Side-chain choices for a minibinder against a Neisseria glycosyltransferase

The target was a glycosyltransferase family 4 protein from Neisseria, or possibly one domain of it. Its binding site was a mostly helical surface, with a hydrophobic patch bordered by positively charged side chains.

Target sequence: MELKIDIATNNFKHGGGTESYTLDLVKGLNRQNITPTVYATKFDHGIPEYAMIEPRLIDQRRTPKKLRSFLFSSRLAQTRKNSAAKLVACHHADYADLLICGGTHLGYLHHMAQKPNLLDRLAIRRNRSNYATAKSIMAHSHMMQHELVGLYGVPPERIQVAPPPAPVRTLRSTPTRTTRRWSQ

The binder had 72 residues and met this site with two helices and the loop between them.

Starting binder sequence: SEEKEARLKALRKELKNMKKDLKLFQRYYQKMMDEGPDSDDDKLDIAELEIQIGEMKELIAAFKAEIAAVAA

Co-folded model of the target and the binder:
Amino acid sequence: MELKIDIATNNFKHGGGTESYTLDLVKGLNRQNITPTVYATKFDHGIPEYAMIEPRLIDQRRTPKKLRSFLFSSRLAQTRKNSAAKLVACHHADYADLLICGGTHLGYLHHMAQKPNLLDRLAIRRNRSNYATAKSIMAHSHMMQHELVGLYGVPPERIQVAPPPAPVRTLRSTPTRTTRRWSQ
Amino acid sequence: SEEKEARLKALRKELKNMKKDLKLFQRYYQKMMDEGPDSDDDKLDIAELEIQIGEMKELIAAFKAEIAAVAA
């Protein structure tokens, strides 16, 4: 197996948008006979997708919850130090080969009409680093692309827009233009 | 005015919360330094915390200046 894929996420479980995207990605790779290594802070061993991965724990249980997202990327890099695999990041990571963006922290605060507190300002700075060091960014919508460009100054040429495919239509229709470029 | 004083009260409360978050990062940093870093993970956490604490101090200083400008 020549193509090796590492995936970084926070929780490997059934859940919201980010968790669901990660699970869909794993299922897609499995259909291509690729078993990704998944780095996460927590794994639900009871979901079927757990059998489709090589799990690698980023153990942050002793780390205060408010600090975890700020320490994840360096822990990930250390744990991956001997990996030559391509990195798909669904969580806070610098230097991803592909960074998955389902929304931005600044965009969330703007939508909620909230002023950023101190930790929000740190999170925005962390996100700028993640976006600046990524080779490519996958945005789930044109709205997310506009947030990346307008709020974070990300060059548009580094952004691909690829909404998740509808399951039934994907089986019978032409794939979206943006699928599968990250596999290279 | 009463509106200005209400705004300053809210800003000073937010500053207090910022200082509380800074102390949380500093206490965890000091705990790791006191225990001695044993692993590469610990050393990386310490280095990252130093960066974050520095950035938090910069943001707090800028916020204090903003409060001073509103108070003037």
């Amino acid at each position: 197996m020549e193509l090796k894929i590492d995936i970084a996420t926070n929780n490997f479980k059934h859940g919201g948008g980010t968790e669901s995207y990660t699970l869909d990605l794993v299922k897609g790779l499995n259909r291509q006979n690729i078993t990704p290594t998944v780095y996460a802070t927590k794994f639900d061993h009871g979901i079927p997708e757990y059998a489709m991965i090589e799990p690698r724990l980023i153990d942050q249980r002793r780390t205060p919850k408010k600090l975890r997202s700020f320490l994840f990327s360096s822990r990930l890099a250390q744990t991956r130090k001997n990996s030559a695999a391509k990195l798909v990041a669904c969580h806070h990571a610098d230097y991803a080969d592909l960074l998955i963006c389902g929304g931005t922290h600044l965009g969330y605060l703007h939508h909620m009409a909230q002023k950023p507190n101190l930790l929000d300002r740190l999170a925005i700075r962390r996100n700028r680093s993640n976006y600046a060091t990524a080779k490519s960014i996958m945005a789930h919508s044109h709205m997310m692309q506009h947030e990346l460009v307008g709020l974070y100054g990300v060059p548009p040429e580094r952004i691909q827009v690829a909404p998740p495919p509808a399951p039934v239509r994907t089986l019978r229709s032409t794939p979206t233009r943006t699928t599968r470029r990250w596999s290279q | 005015s009463e509106e200005k004083e209400a705004r300053l009260k809210a800003l000073r409360k937010e500053l207090k919360n910022m200082k509380k978050d800074l102390k949380l990062f500093q206490r965890y940093y000091q705990k790791m330094m006191d225990e001695g870093p044993d692993s590469d993970d610990d050393k990386l956490d310490i280095a990252e915390l130093e960066i974050q604490i520095g950035e938090m101090k910069e943001l707090i200083a800028a916020f204090k200046a903003e409060i001073a400008a509103v108070a003037a």

All structures and outcomes described here were predicted by a structural model, so they are plausible but untested by experiment.

On the target, L67, F70, L71, L118, L119 and L122 formed the hydrophobic patch, and R62, K66, R75, R121 and R125 supplied positive charge. Each variant was made from the best design so far and compared with it.

The first variant carried D42N, at the start of the binder's second helix, and its predicted affinity was much higher. D42 had no stable contact with the target, and N42 only grazed target R75. Elsewhere, binder L24 and Y28 gained packing against target P64 and L71, respectively, while binder K31 came near the like charge of target R62 and binder D40 lost some contact with target Q78. Removing the charge may have let the binder settle differently, but the contacts did not clearly explain so large a gain. D42N was carried forward.

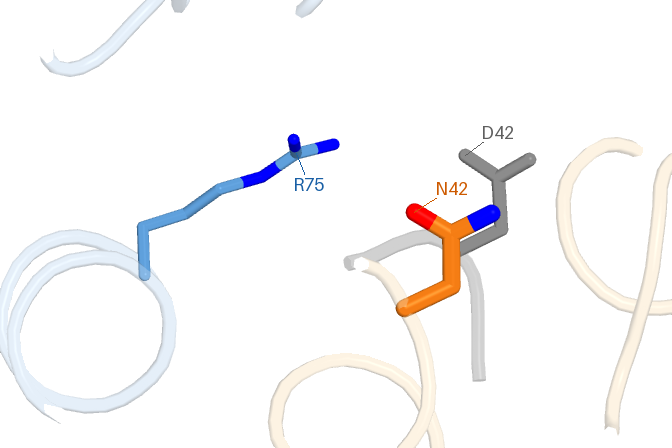
D42N is shown with target R75, with the old side chain in gray, the new one in orange and the target in blue. The close-ups each come from a single predicted structure, whose polar contacts are dashed; the text counts only contacts that most of the models share.

L44Q, in the second helix, left predicted binding about the same. The leucine had rested against target S74, A77 and Q78, whereas the glutamine reached only S74, and binder E55 lost its salt bridge to target R125. Hydrophobic packing at position 44 therefore seemed to contribute little. L44 was retained.

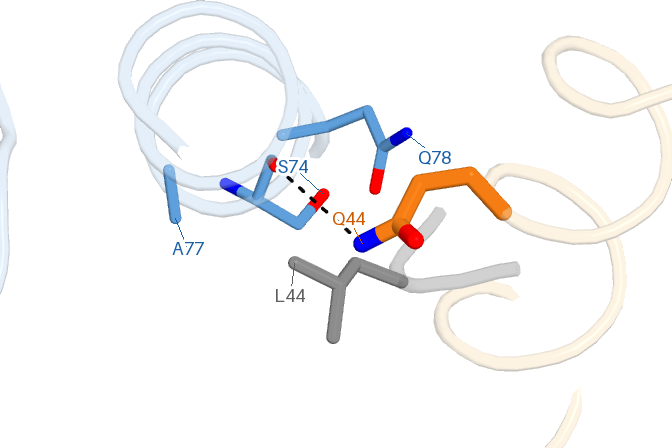
L44Q is shown with target S74, A77 and Q78.

F25I, in the first helix, was predicted to diminish binding sharply. The phenylalanine ring had spanned target L67, F70, L119 and L122, joining two parts of the hydrophobic patch. Isoleucine touched only L67. It is also hydrophobic, but its shorter, branched side chain probably could not cover the same surface. The mutation was dropped.

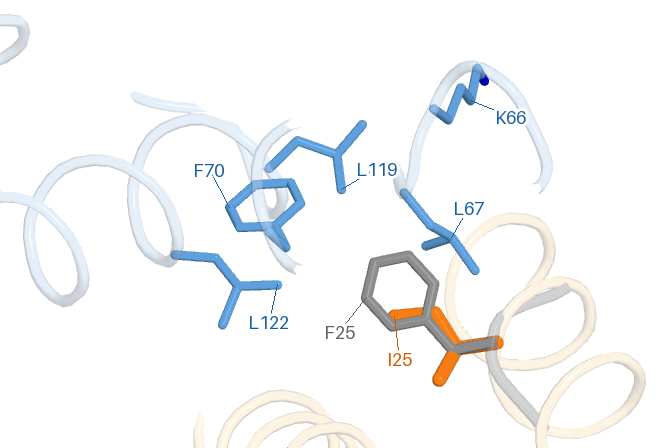
F25I is shown with target K66, L67, F70, L119 and L122.

The variant with E48V, in the second helix, scored below the best design so far. Both side chains lay against target L71, as the carbon stem of a glutamate can also serve for packing. Binder Y28 gained a hydrogen bond to target R75, but binder D45 stopped packing against that arginine, and the salt bridges from binder E35 and D40 to target R62 and K81 disappeared. Valine, which is less suited to helices, may have shifted the binder's position. E48 stayed.

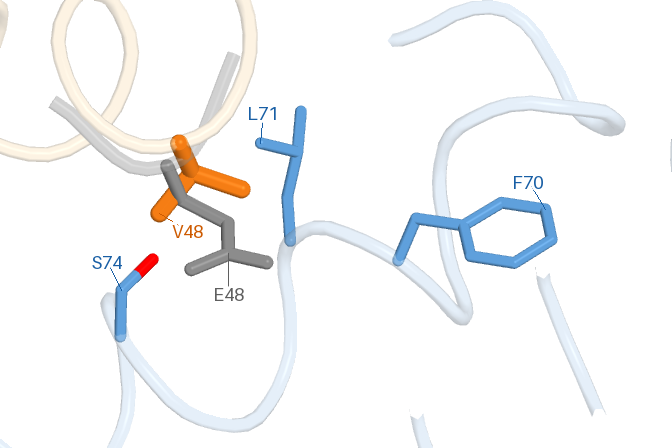
E48V is shown with target F70, L71 and S74.

With D45F, also in the second helix, predicted affinity was much lower. The aspartate had packed against target R75 and formed a salt bridge with it. Phenylalanine touched target S74 and R75 but offered no negative charge. Although binder Y28 gained a hydrogen bond to R75, binder D40 lost its salt bridge to target K81 and binder L44 came away from target Q78. The bulky ring may have crowded this polar region, and it was not kept.

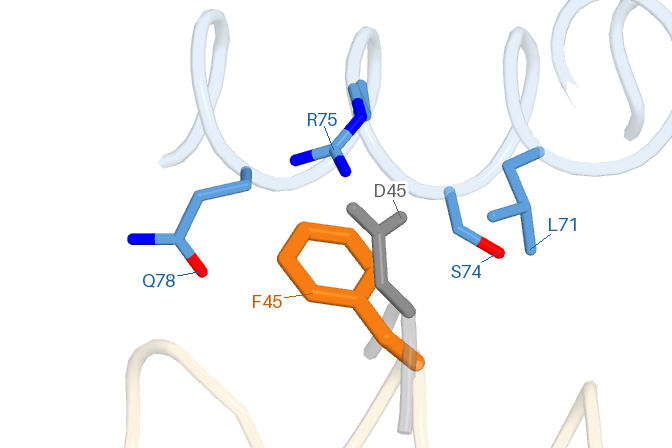
D45F is shown with target L71, S74, R75 and Q78.

D40E, in the binder's loop, scored about level with the best design so far. A backbone hydrogen bond with target Q78 survived, while the salt bridge to target K81 was lost. That ion pair was apparently worth little, as is common for salt bridges exposed to water. The design kept D40.

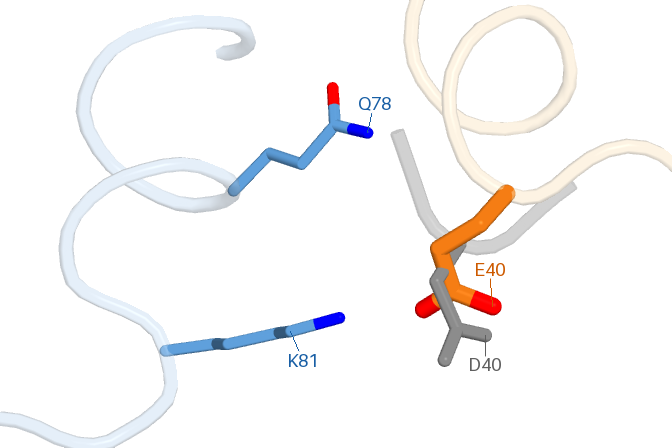
D40E is shown with target Q78 and K81.

L59F, farther along the second helix, was predicted to boost binding. Leucine and phenylalanine had the same partners, target L118 and R121, but the broad ring may have fitted better against the leucine and the long arginine side chain. Elsewhere, binder D41 gained a backbone hydrogen bond with target R75, and binder Q52 lost its packing against target F70. This variant became the best design so far.

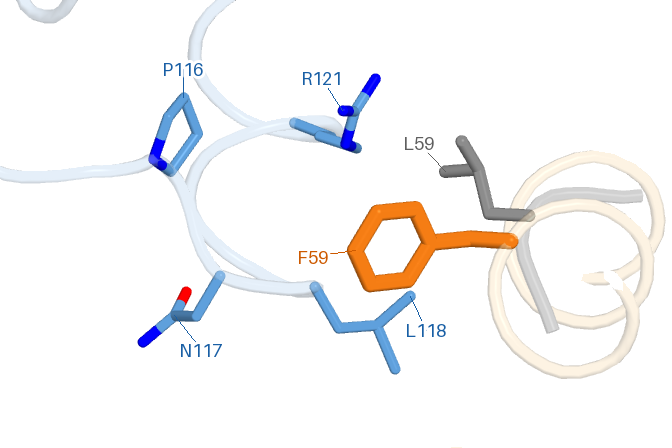
L59F is shown with target P116, N117, L118 and R121.

L24A in the first helix was combined with D45P in the second, and predicted binding was essentially unchanged. L24 had leaned on target P64, K66 and L67, whereas alanine only brushed the latter two. Proline gave up the aspartate's hydrogen bond to target S74 and salt bridge to target R75, but sat against both residues. Binder E48 moved from target L71 to S74. New hydrogen bonds, from binder Y28 to R75 and a backbone one between binder L44 and target Q78, may have offset the losses. Neither mutation was adopted.

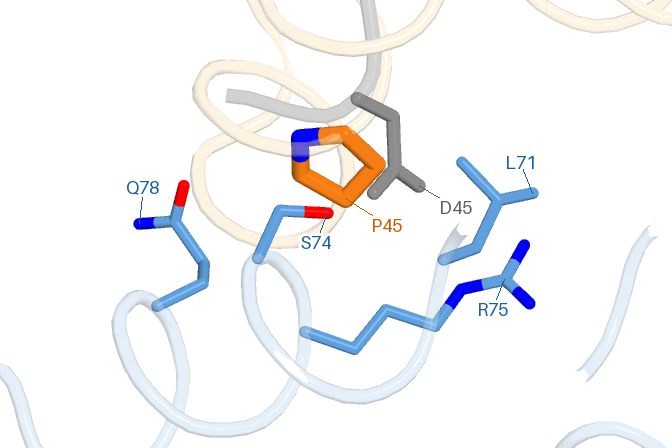
D45P is shown with target L71, S74, R75 and Q78.

E55W, in the second helix, reduced predicted binding. Glutamate had both lain along target R125 and paired with its charge, and tryptophan preserved only the packing. Binder Q52 regained packing against target F70, while binder D41 lost its backbone hydrogen bond with target R75. The likeliest reading was that an opposite charge suited R125 better than a large ring did. E55 remained.

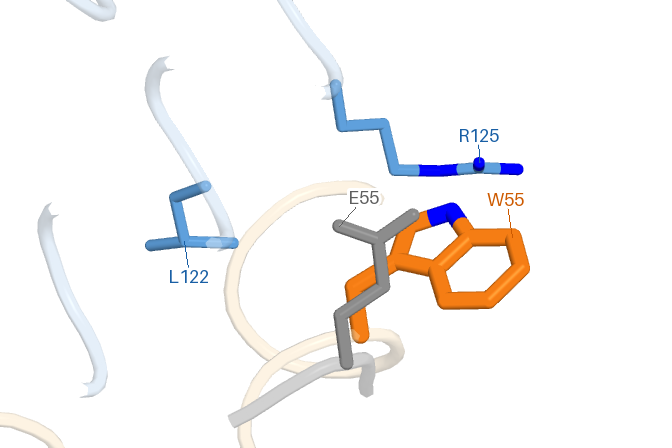
E55W is shown with target L122 and R125.

D45P on its own made little difference to predicted affinity. Proline again traded the polar bonds with target S74 and R75 for packing. Binder Y28 gained a hydrogen bond to R75, and binder K43 and L44 gained backbone hydrogen bonds with target Q78, while binder D41 lost its bond with R75 and binder E48 left target L71. Since the salt bridge could go without penalty, the cost of D45F probably came from size or shape. The similar result with and without L24A also suggested that L24 mattered little. D45 was retained.

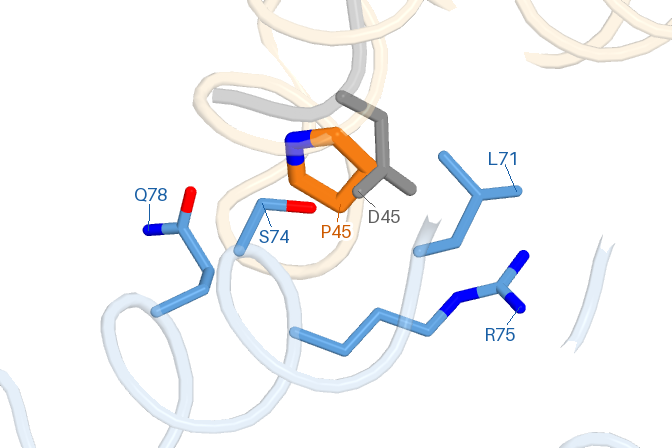
D45P is shown with target L71, S74, R75 and Q78.

A variant pairing E35D in the first helix with F59R in the second scored below the best design so far. The shorter aspartate lost the salt bridge to target R62 and scarcely reached it. Binder R59 still lay against target L118 and R121, but brought a positive charge close to that of R121. Binder E55 gained packing against target L122. The lost ion pair, the repulsion or both could have been responsible, and both mutations were discarded.

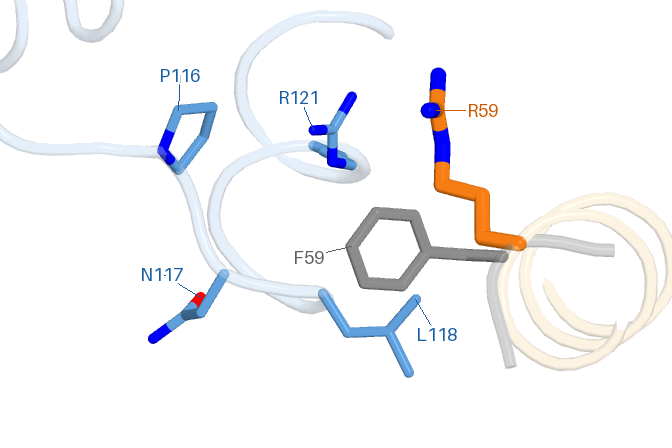
F59R is shown with target P116, N117, L118 and R121.

For Q52V, in the second helix, predicted affinity was lower. Glutamine had hydrogen-bonded to the backbone of target F70 and touched target L122. Valine kept only the contact with L122. Binder F25 also lost touch with L122, and binder D41 lost its backbone hydrogen bond with target R75. A short, beta-branched side chain seemed unable to reach across to F70, so Q52 stayed.

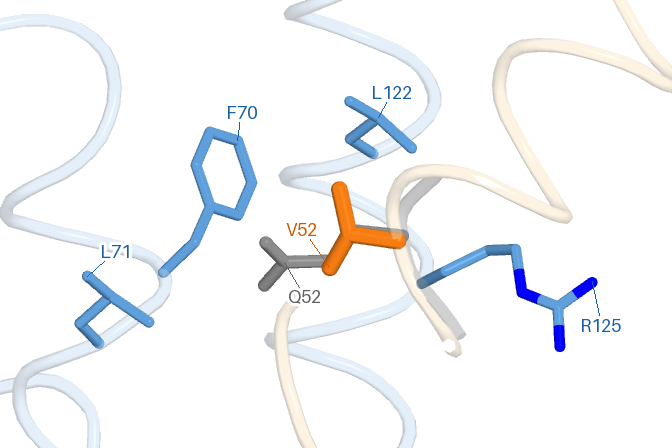
Q52V is shown with target F70, L71, L122 and R125.

M32L in the first helix and D41E in the loop together improved predicted binding. Methionine and leucine at position 32 both made only marginal contact with target R62. At position 41, the longer glutamate kept the backbone hydrogen bond with target R75 and added a salt bridge to it. That was the clearest structural change, but neither mutation was tried alone, so the gain belonged to the pair. Both were carried forward.

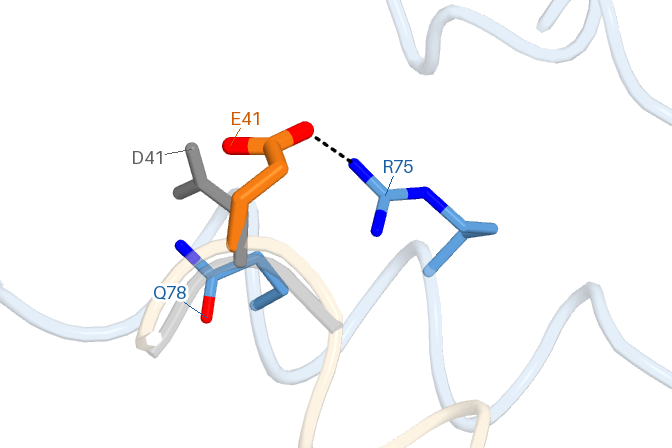
D41E is shown with target R75 and Q78.

D21Q, in the first helix, had no appreciable effect on predicted binding. Glutamine stayed against target L119 but lost the salt bridge to target K66, and binder L24 drew away from target P64. Like the ion pair at position 40, this one appeared dispensable. The mutation was not kept.

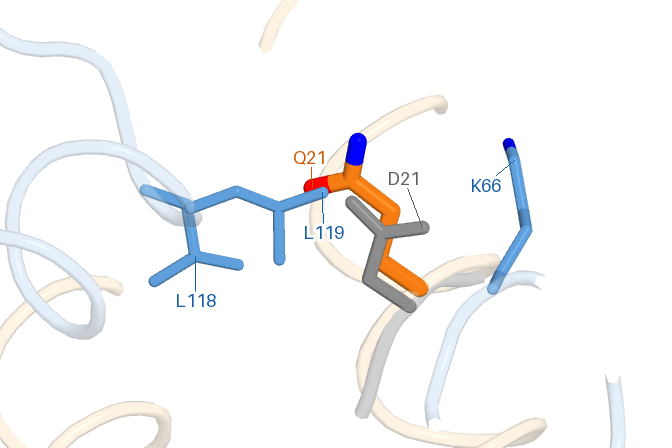
D21Q is shown with target K66, L118 and L119.

Q52L scored on a par with the best design so far. Leucine could not make the hydrogen bond to the backbone of target F70, but it packed against both F70 and target L122, and binder L44 gained contact with target S74. Set beside Q52V, this suggested that reaching F70 mattered more than whether the contact was polar or hydrophobic. The design kept Q52.

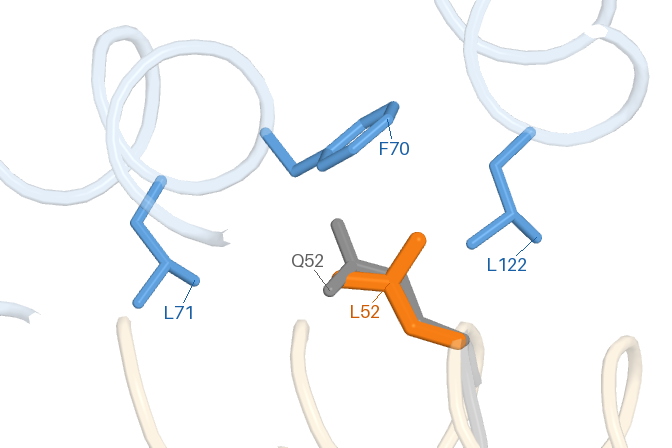
Q52L is shown with target F70, L71 and L122.

With F25W in the first helix and E41K in the loop, predicted affinity stayed about the same. Tryptophan covered everything the phenylalanine had and extended to target K66. Lysine kept the backbone hydrogen bond with target R75, but lost the salt bridge and sat near the like charge of target R62. The two effects may have cancelled, or both may have been small. Neither mutation was adopted.

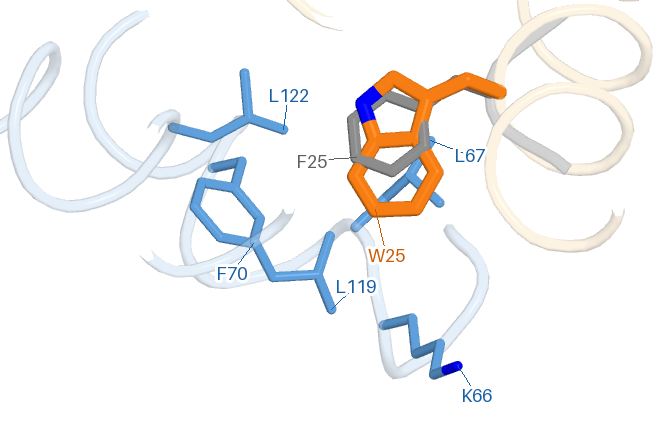
F25W is shown with target K66, L67, F70, L119 and L122.

The best design overall carried M32L, D41E, D42N and L59F. Its predicted affinity was far higher than that of the starting design, and its interface was modelled with confidence. In this complex, binder N42 formed a hydrogen bond to target R62, and binder Y28 formed one to target T63.

Final binder sequence: SEEKEARLKALRKELKNMKKDLKLFQRYYQKLMDEGPDSDENKLDIAELEIQIGEMKEFIAAFKAEIAAVAA

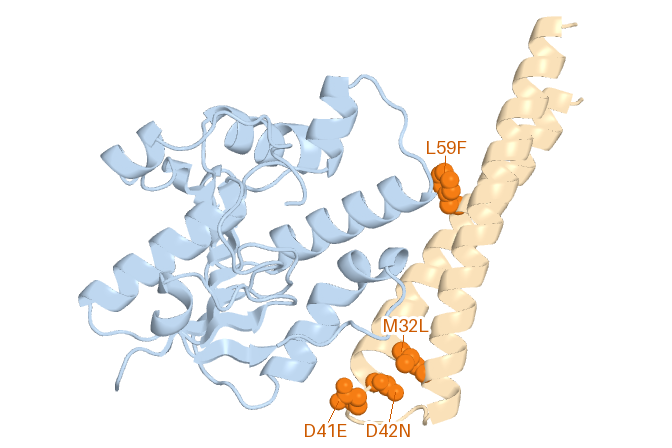
The whole final complex is shown with the target in pale blue, the binder in pale orange and the side chains that differ from the start as orange spheres.

Taken together, the predictions favored a binder that covered the target's hydrophobic patch with large side chains. They favored an aromatic ring at binder position 25, spanning target L67, F70, L119 and L122, and phenylalanine at 59, against target L118 and R121. Position 52 did best with a side chain able to reach target F70, either glutamine or leucine. Binder M18, Y28, L49 and M56 also lay on the patch, although they were never varied.

Around the positively charged border, the predictions favored neutral asparagine over aspartate at binder position 42, glutamate at 48 and 55, and glutamate at 41 together with leucine at 32. Not every salt bridge counted, as those from binder positions 21, 40 and 45 could be lost at little predicted cost. The choices to avoid were beta-branched residues at 25, 48 and 52, bulky rings at 45 and 55, and the combination of a shortened acid at 35 with a positive charge at 59.